Designing a small binder for a Clostridium flavodoxin-like protein

This site on a Clostridium flavodoxin-like domain-containing protein posed a mixed chemical problem. Arginines and histidines lay beside exposed aromatic rings, so a binder had to accommodate charge, hydrogen bonding and nonpolar surface together. No experiment stands behind the structures or outcomes described here; all are computed predictions.

The target sequence: MKDIAIFVSSLTGNTQKIADAIKMDLEQKDYSVVMQDSCMIMKTLTNAQFYILCFWCRRASLDDDSKKLLAQYKNIPFLAIGTCGHYPDSDYGYKIKKNITEYINEENLCIDVFLSQGAVFPFSTEHRRNLPAHHPHHLDDDGYARHIESQNHPNETDIKNAIDFLNSYLQDSND

The starting binder, an acidic 66-residue miniprotein: MFYGFTEEQDEIIDSIADQFDIDDDEYDRLLEVAAAYFSGDDELLDAFALDDADQEVLALIKKAQQ

Backbone model:
Amino acid sequence: MKDIAIFVSSLTGNTQKIADAIKMDLEQKDYSVVMQDSCMIMKTLTNAQFYILCFWCRRASLDDDSKKLLAQYKNIPFLAIGTCGHYPDSDYGYKIKKNITEYINEENLCIDVFLSQGAVFPFSTEHRRNLPAHHPHHLDDDGYARHIESQNHPNETDIKNAIDFLNSYLQDSND
Amino acid sequence: MFYGFTEEQDEIIDSIADQFDIDDDEYDRLLEVAAAYFSGDDELLDAFALDDADQEVLALIKKAQQ
Repeated sequence: MKDIAIFVSSLTGNTQKIADAIKMDLEQKDYSVVMQDSCMIMKTLTNAQFYILCFWCRRASLDDDSKKLLAQYKNIPFLAIGTCGHYPDSDYGYKIKKNITEYINEENLCIDVFLSQGAVFPFSTEHRRNLPAHHPHHLDDDGYARHIESQNHPNETDIKNAIDFLNSYLQDSND
Repeated sequence: MFYGFTEEQDEIIDSIADQFDIDDDEYDRLLEVAAAYFSGDDELLDAFALDDADQEVLALIKKAQQ
């Protein structure tokens, strides 16, 4: 039985970067860690003392592989750590965190949710920017600024904040 | 590098976007899947964590090319 299980779903590597850094930090602190892709569900469920769900966002909620992983567990406390293309400290970022909390709480227990910005696909940025101004998906100036800023994420500060977030709950759970 | 869609490819993308009345975030995802598919780079397409919704979109793109 491992101390910590990390389940990771990553679209373009944003979430994987954070998950890898978390795993490294935990192992340097002498935790035994198992890390699995959320899409690779084994016949026998992984048992651990603490569960981390590393996700990316789709439709203002968890990605489908993270949802499939959660469906294999019941009444398990999960700490959720993930990425989205939007500013985490925004109305939309708060909506994402609320939706994920509610989703996990349907069959499991959400400990808390951490959200980092992650890089948006650069082609999408340039394509949408070049759409006619009346096109429903034209990228306005605010959207463009957000997309450009996303290229700096996840960065070392985001990773440090994710690790600090995790450690605050590990210390509490070790009581 | 992917430099843009052909006119036919743009029409396929807009048809899918209109048919499903998708929001900006889903449009961004449609563009990512379409760019990977139209690039002809099977390794890039395989590297994406394509969920069931992405597979449906990909099937629509393929059907529209027929």

The starting design, which made most of its contacts through helix 2, served as the first lead. Each mutant was built on the current lead and compared with it. Below, residues belong to the binder unless marked as the target's.

The first mutant was D10G+D23M+Y27S+D54Y. D10 and D23 had grazed target H127 and H137, respectively, Y27 had rested against target R128, L131 and H137, and D54 had formed a salt bridge with target R58. Predicted affinity fell sharply, and no reliable bound structure emerged. Losing the ring or the salt bridge could explain this, but the four edits could not be separated.

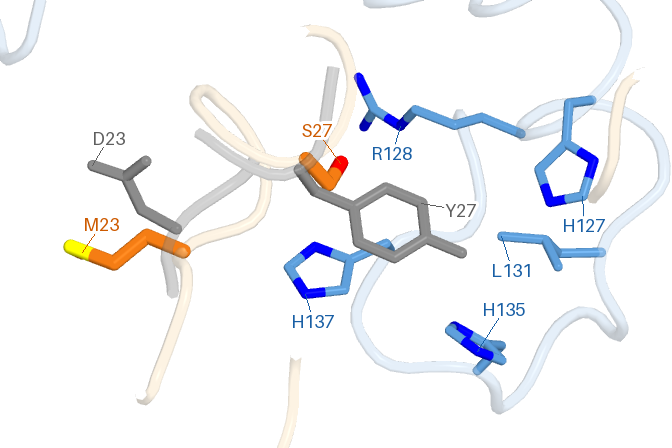
Y27S and D23M laid onto the earlier pose near target R128, L131 and H137, with old side chains gray, new ones orange and target residues blue. Each close-up shows one of several predicted models, with close polar atoms joined by dashes; the text counts only contacts that most of the models share.

E26Q altered a helix 2 glutamate that had formed salt bridges with target R58 and R59. This binder was predicted to engage the target far less tightly than the current lead, and it could not be placed with confidence. Glutamine is about the size of glutamate but neutral, so the charge probably mattered.

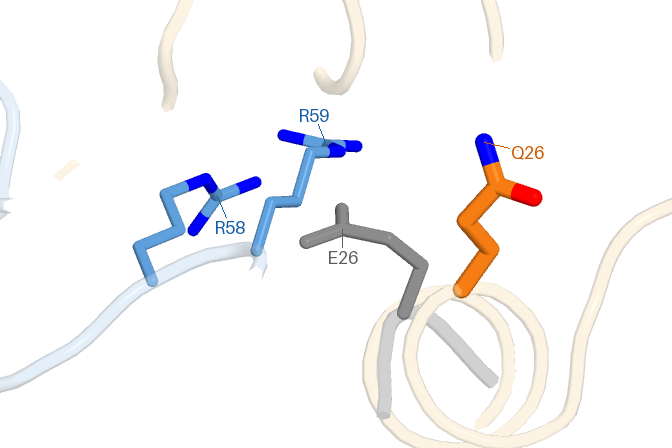
E26Q beside target R58 and R59.

In I22F+D24N, loop residue I22 had made a backbone hydrogen bond to target H137, while D24 had paired with target R128 and hydrogen-bonded to H137. The mutant underperformed the current lead in the prediction. Both hydrogen bonds survived, but the salt bridge went, as did the contacts of D25 with target H86 and the bridge from E26 to target R58. Either edit might have disturbed these neighbors.

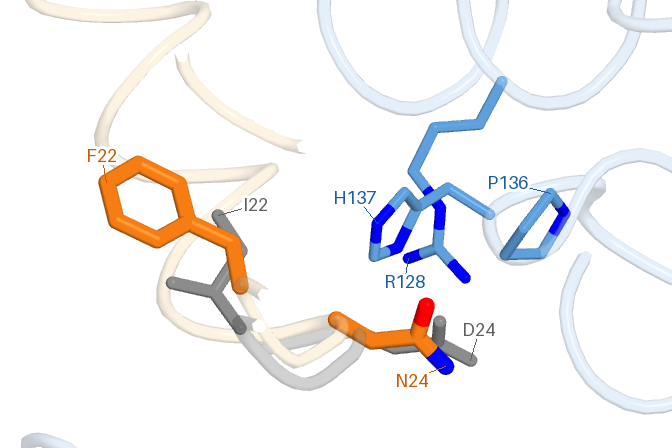
D24N and I22F near target R128, P136 and H137.

D25W replaced a helix 2 aspartate that had hydrogen-bonded to target H86 and Y92. Judged against the current lead, it weakened predicted binding. The tryptophan lay against target W56 and R58 instead, and this packing apparently did not repay the lost hydrogen bonds.

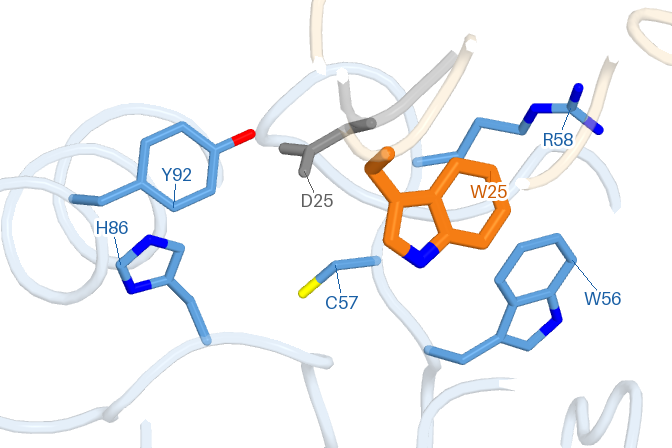
D25W among target W56, R58, H86 and Y92.

Next came D10Q+D24N+A35L. D10, in helix 1, had scarcely reached target H127, D24 had bonded to target R128 and H137, and A35 had touched target F121. Predicted affinity improved, and this mutant became the current lead. Q10 hydrogen-bonded to target H127, N24 hydrogen-bonded to both its partners, and L35 covered target F121 and F123. Y27 also gained contact with target H135, and F48 with target F121. Longer side chains at 10 and 35 plausibly helped, though no edit was isolated. Evidently D24N could be tolerated, which cast suspicion on I22F in the earlier pair.

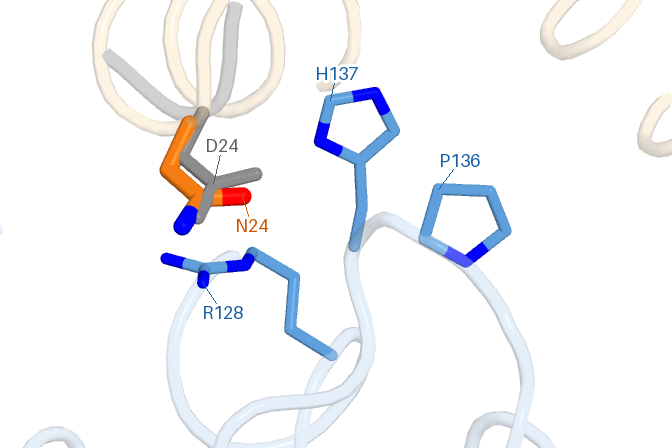
D24N beside target R128, P136 and H137.

In I22S+R29E+L31I, I22 had lightly touched target H137, R29 had lain on target L11 near the like-charged R58, and L31 had packed against target S124, H127 and R128. The binder was expected to hold less tightly than the current lead. E29 gained a salt bridge with target R59, and I31 shifted toward target F123. However, D25 traded its hydrogen bonds to target H86 and Y92 for a bridge to target R146, and N24 released target H137. The new ion pairs seemingly did not compensate.

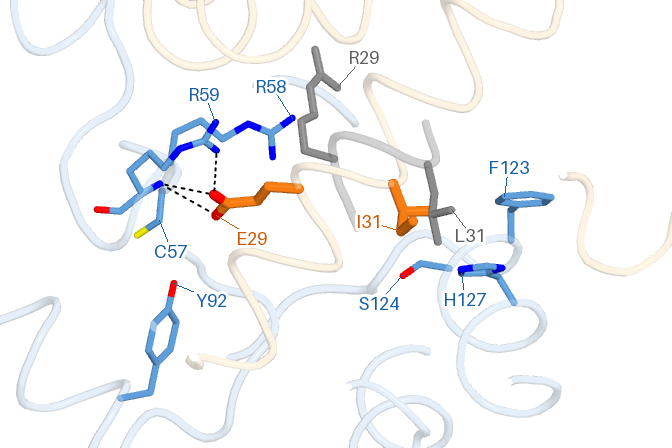
L31I and R29E near target R58, R59, F123, S124 and H127.

N24G+D28V+L31F+L35Y changed four helix 2 residues. N24 had bonded to target R128 and H137, D28 to target S124 and R128, and the leucines had covered target S124, H127, R128, F121 and F123. In the model it fell far short of the current lead. The binder sat differently, with V28 on target T12 and F121, F31 on target F121 and F123, and Y35 without a lasting partner. Removing both polar links to target R128 may have freed it to move.

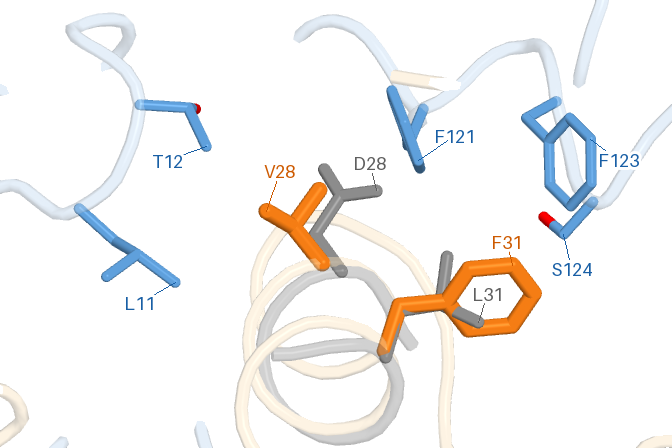
D28V and L31F near target T12, F121 and F123, with the old binder laid onto the new pose.

D23N changed a loop residue that had only brushed target H137. Predicted binding diminished relative to the current lead. The asparagine made the same faint contact, so the contacts offered no explanation.

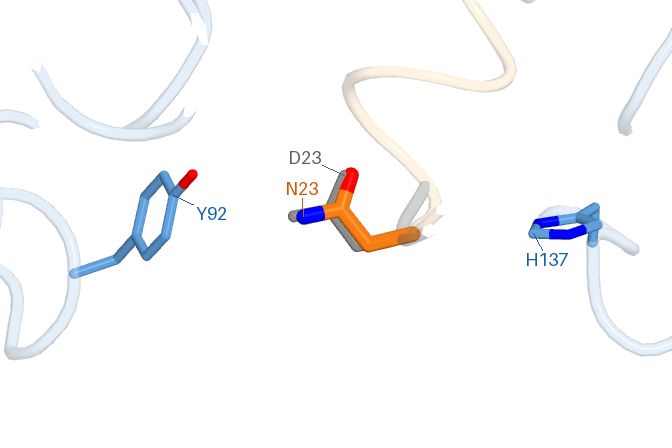
D23N near target Y92 and H137.

In D14E+D25E+Y27G+D51L, D14 had hydrogen-bonded to target H135 and D25 to target H86 and Y92. Y27 had lain among target R128, L131, H135 and H137, and D51 had paired with target R58. Computed affinity dropped steeply, leaving no trustworthy pose. This second failure without the Y27 ring suggested that it mattered, although other edits accompanied it both times.

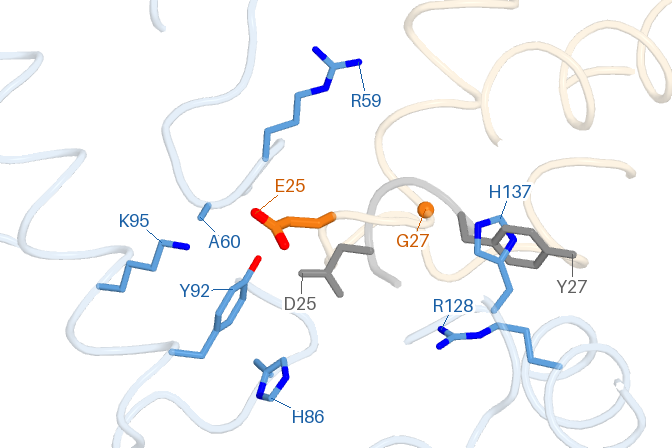
D25E and Y27G near target H86, Y92, R128 and H137.

F2W+G4K+D46V+A53D lay outside helix 2. F2 had packed against target F123, G4 and D46 had lacked stable partners, and A53 had grazed target R58 and R59. This binder was predicted to engage more tightly and became the current lead. W2 spread across target F121, P122 and F123, and D53 formed a salt bridge with target R59, while K4 and V46 remained unengaged. The larger ring and the new ion pair were both plausible contributors.

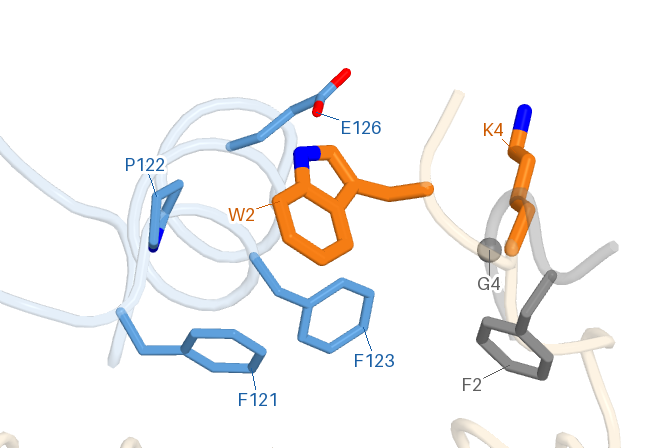
F2W and G4K near target F121, P122 and F123, with the old binder laid onto the new pose.

In A17K+D51N, A17 had just reached target H137, and loop residue D51 had bridged to target R58 despite lying near the target's acidic D64. The mutant performed far worse computationally than the current lead, with no dependable placement. Both edits made the binder more positive, which may have suited this arginine-rich site poorly.

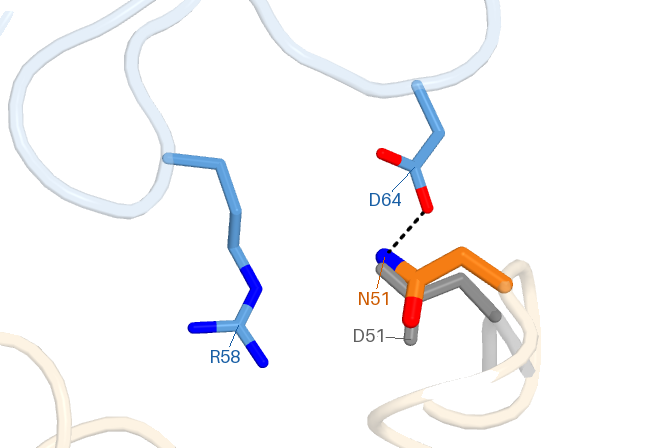
D51N beside target R58 and D64.

D23Y+D28N+D51S+D53N removed four carboxylates. D23 had skimmed target H137, while D28, D51 and D53 had paired with target R128, R58 and R59, respectively. Against the current lead, modelled binding weakened. Hydrogen bonds replaced all three salt bridges, and Y23 bonded to target K95, but N24 lost target R128 and H137. Neutral groups appeared to be incomplete substitutes for these acids.

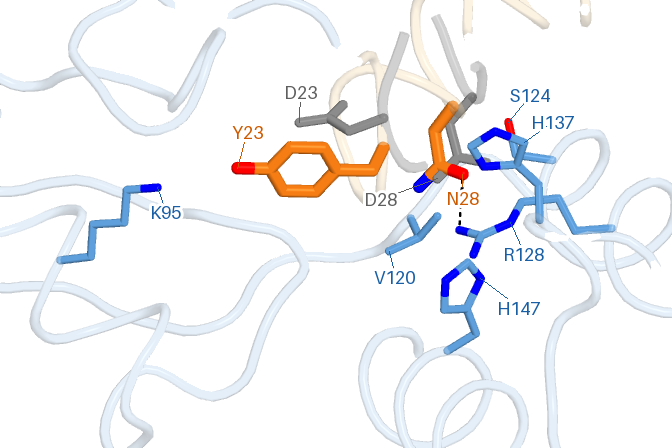
D28N and D23Y near target K95, S124, R128 and H137.

In D25N+E26A+R29L, D25 had bonded to target H86 and Y92, E26 had bridged target R58 and R59, and R29 had touched target L11. Predicted affinity declined. N25 kept only the hydrogen bond to target H86, A26 made no stable contact, and L29 lay against both target arginines. New salt bridges from E32 to target R58 and from D54 to target R59 perhaps explained why the loss was milder than with E26Q.

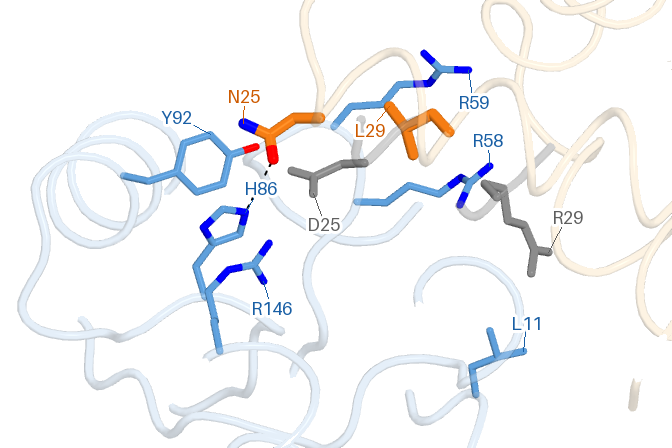
D25N and R29L near target R58, R59, H86 and Y92.

L44M+F48L changed helix 3, where L44 had made no persistent contact and F48 had rested on target F121. The binder was expected to hold more tightly and became the current lead. M44 took over target F121, while L48 only grazed target L11. Flexible methionine may have fitted the ring better, but the edits were not tested apart.

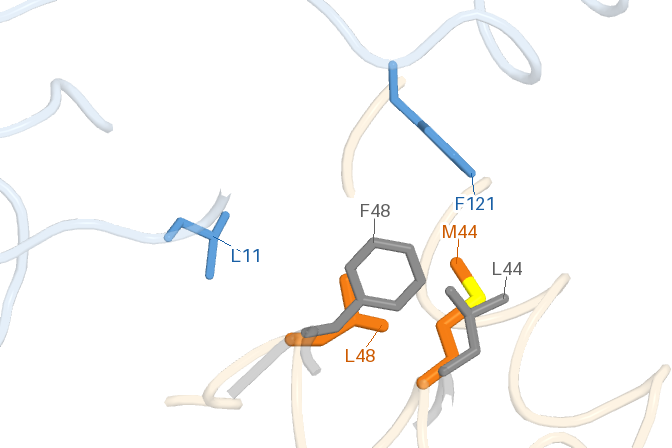
F48L and L44M near target L11 and F121.

A49K replaced a loop alanine that had scarcely touched target L11. It outperformed the current lead in the prediction and was kept. The lysine packed against target L11 and formed a salt bridge with target D65, so its hydrocarbon stem and charged tip both seemed to find suitable partners.

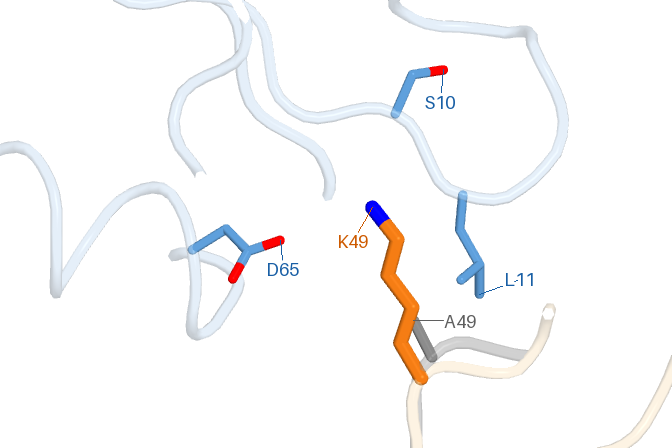
A49K beside target S10, L11 and D65.

That mutant was the best overall, with a confidently modelled interface and far better predicted binding than the start. It carried F2W+G4K+D10Q+D24N+A35L+L44M+D46V+F48L+A49K+A53D.

Its sequence: MWYKFTEEQQEIIDSIADQFDIDNDEYDRLLEVALAYFSGDDEMLVALKLDDDDQEVLALIKKAQQ

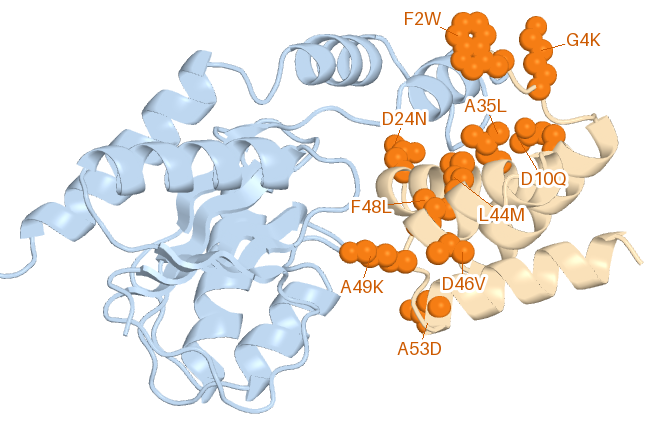
The final complex, with the target pale blue, the binder pale orange and side chains that differ from the start as orange spheres.

The predictions favored acids facing the target's arginines: E26, D51, D53 and D54 toward R58 and R59, and D28 toward R128. They also favored short polar side chains, with D25 at target H86 and Y92 and N24 at target R128 and H137, along with Q10 reaching target H127. The Y27 ring and L31 supplied packing around target R128, and L35 and M44 covered target F121. Lysine suited position 49, where it could reach target D65. Single edits gave the firmest evidence, supporting that lysine and arguing against neutralizing E26 or D23 and against bulk at 25. Combined edits also warned against shrinking Y27 or removing the charge at 28 or 51.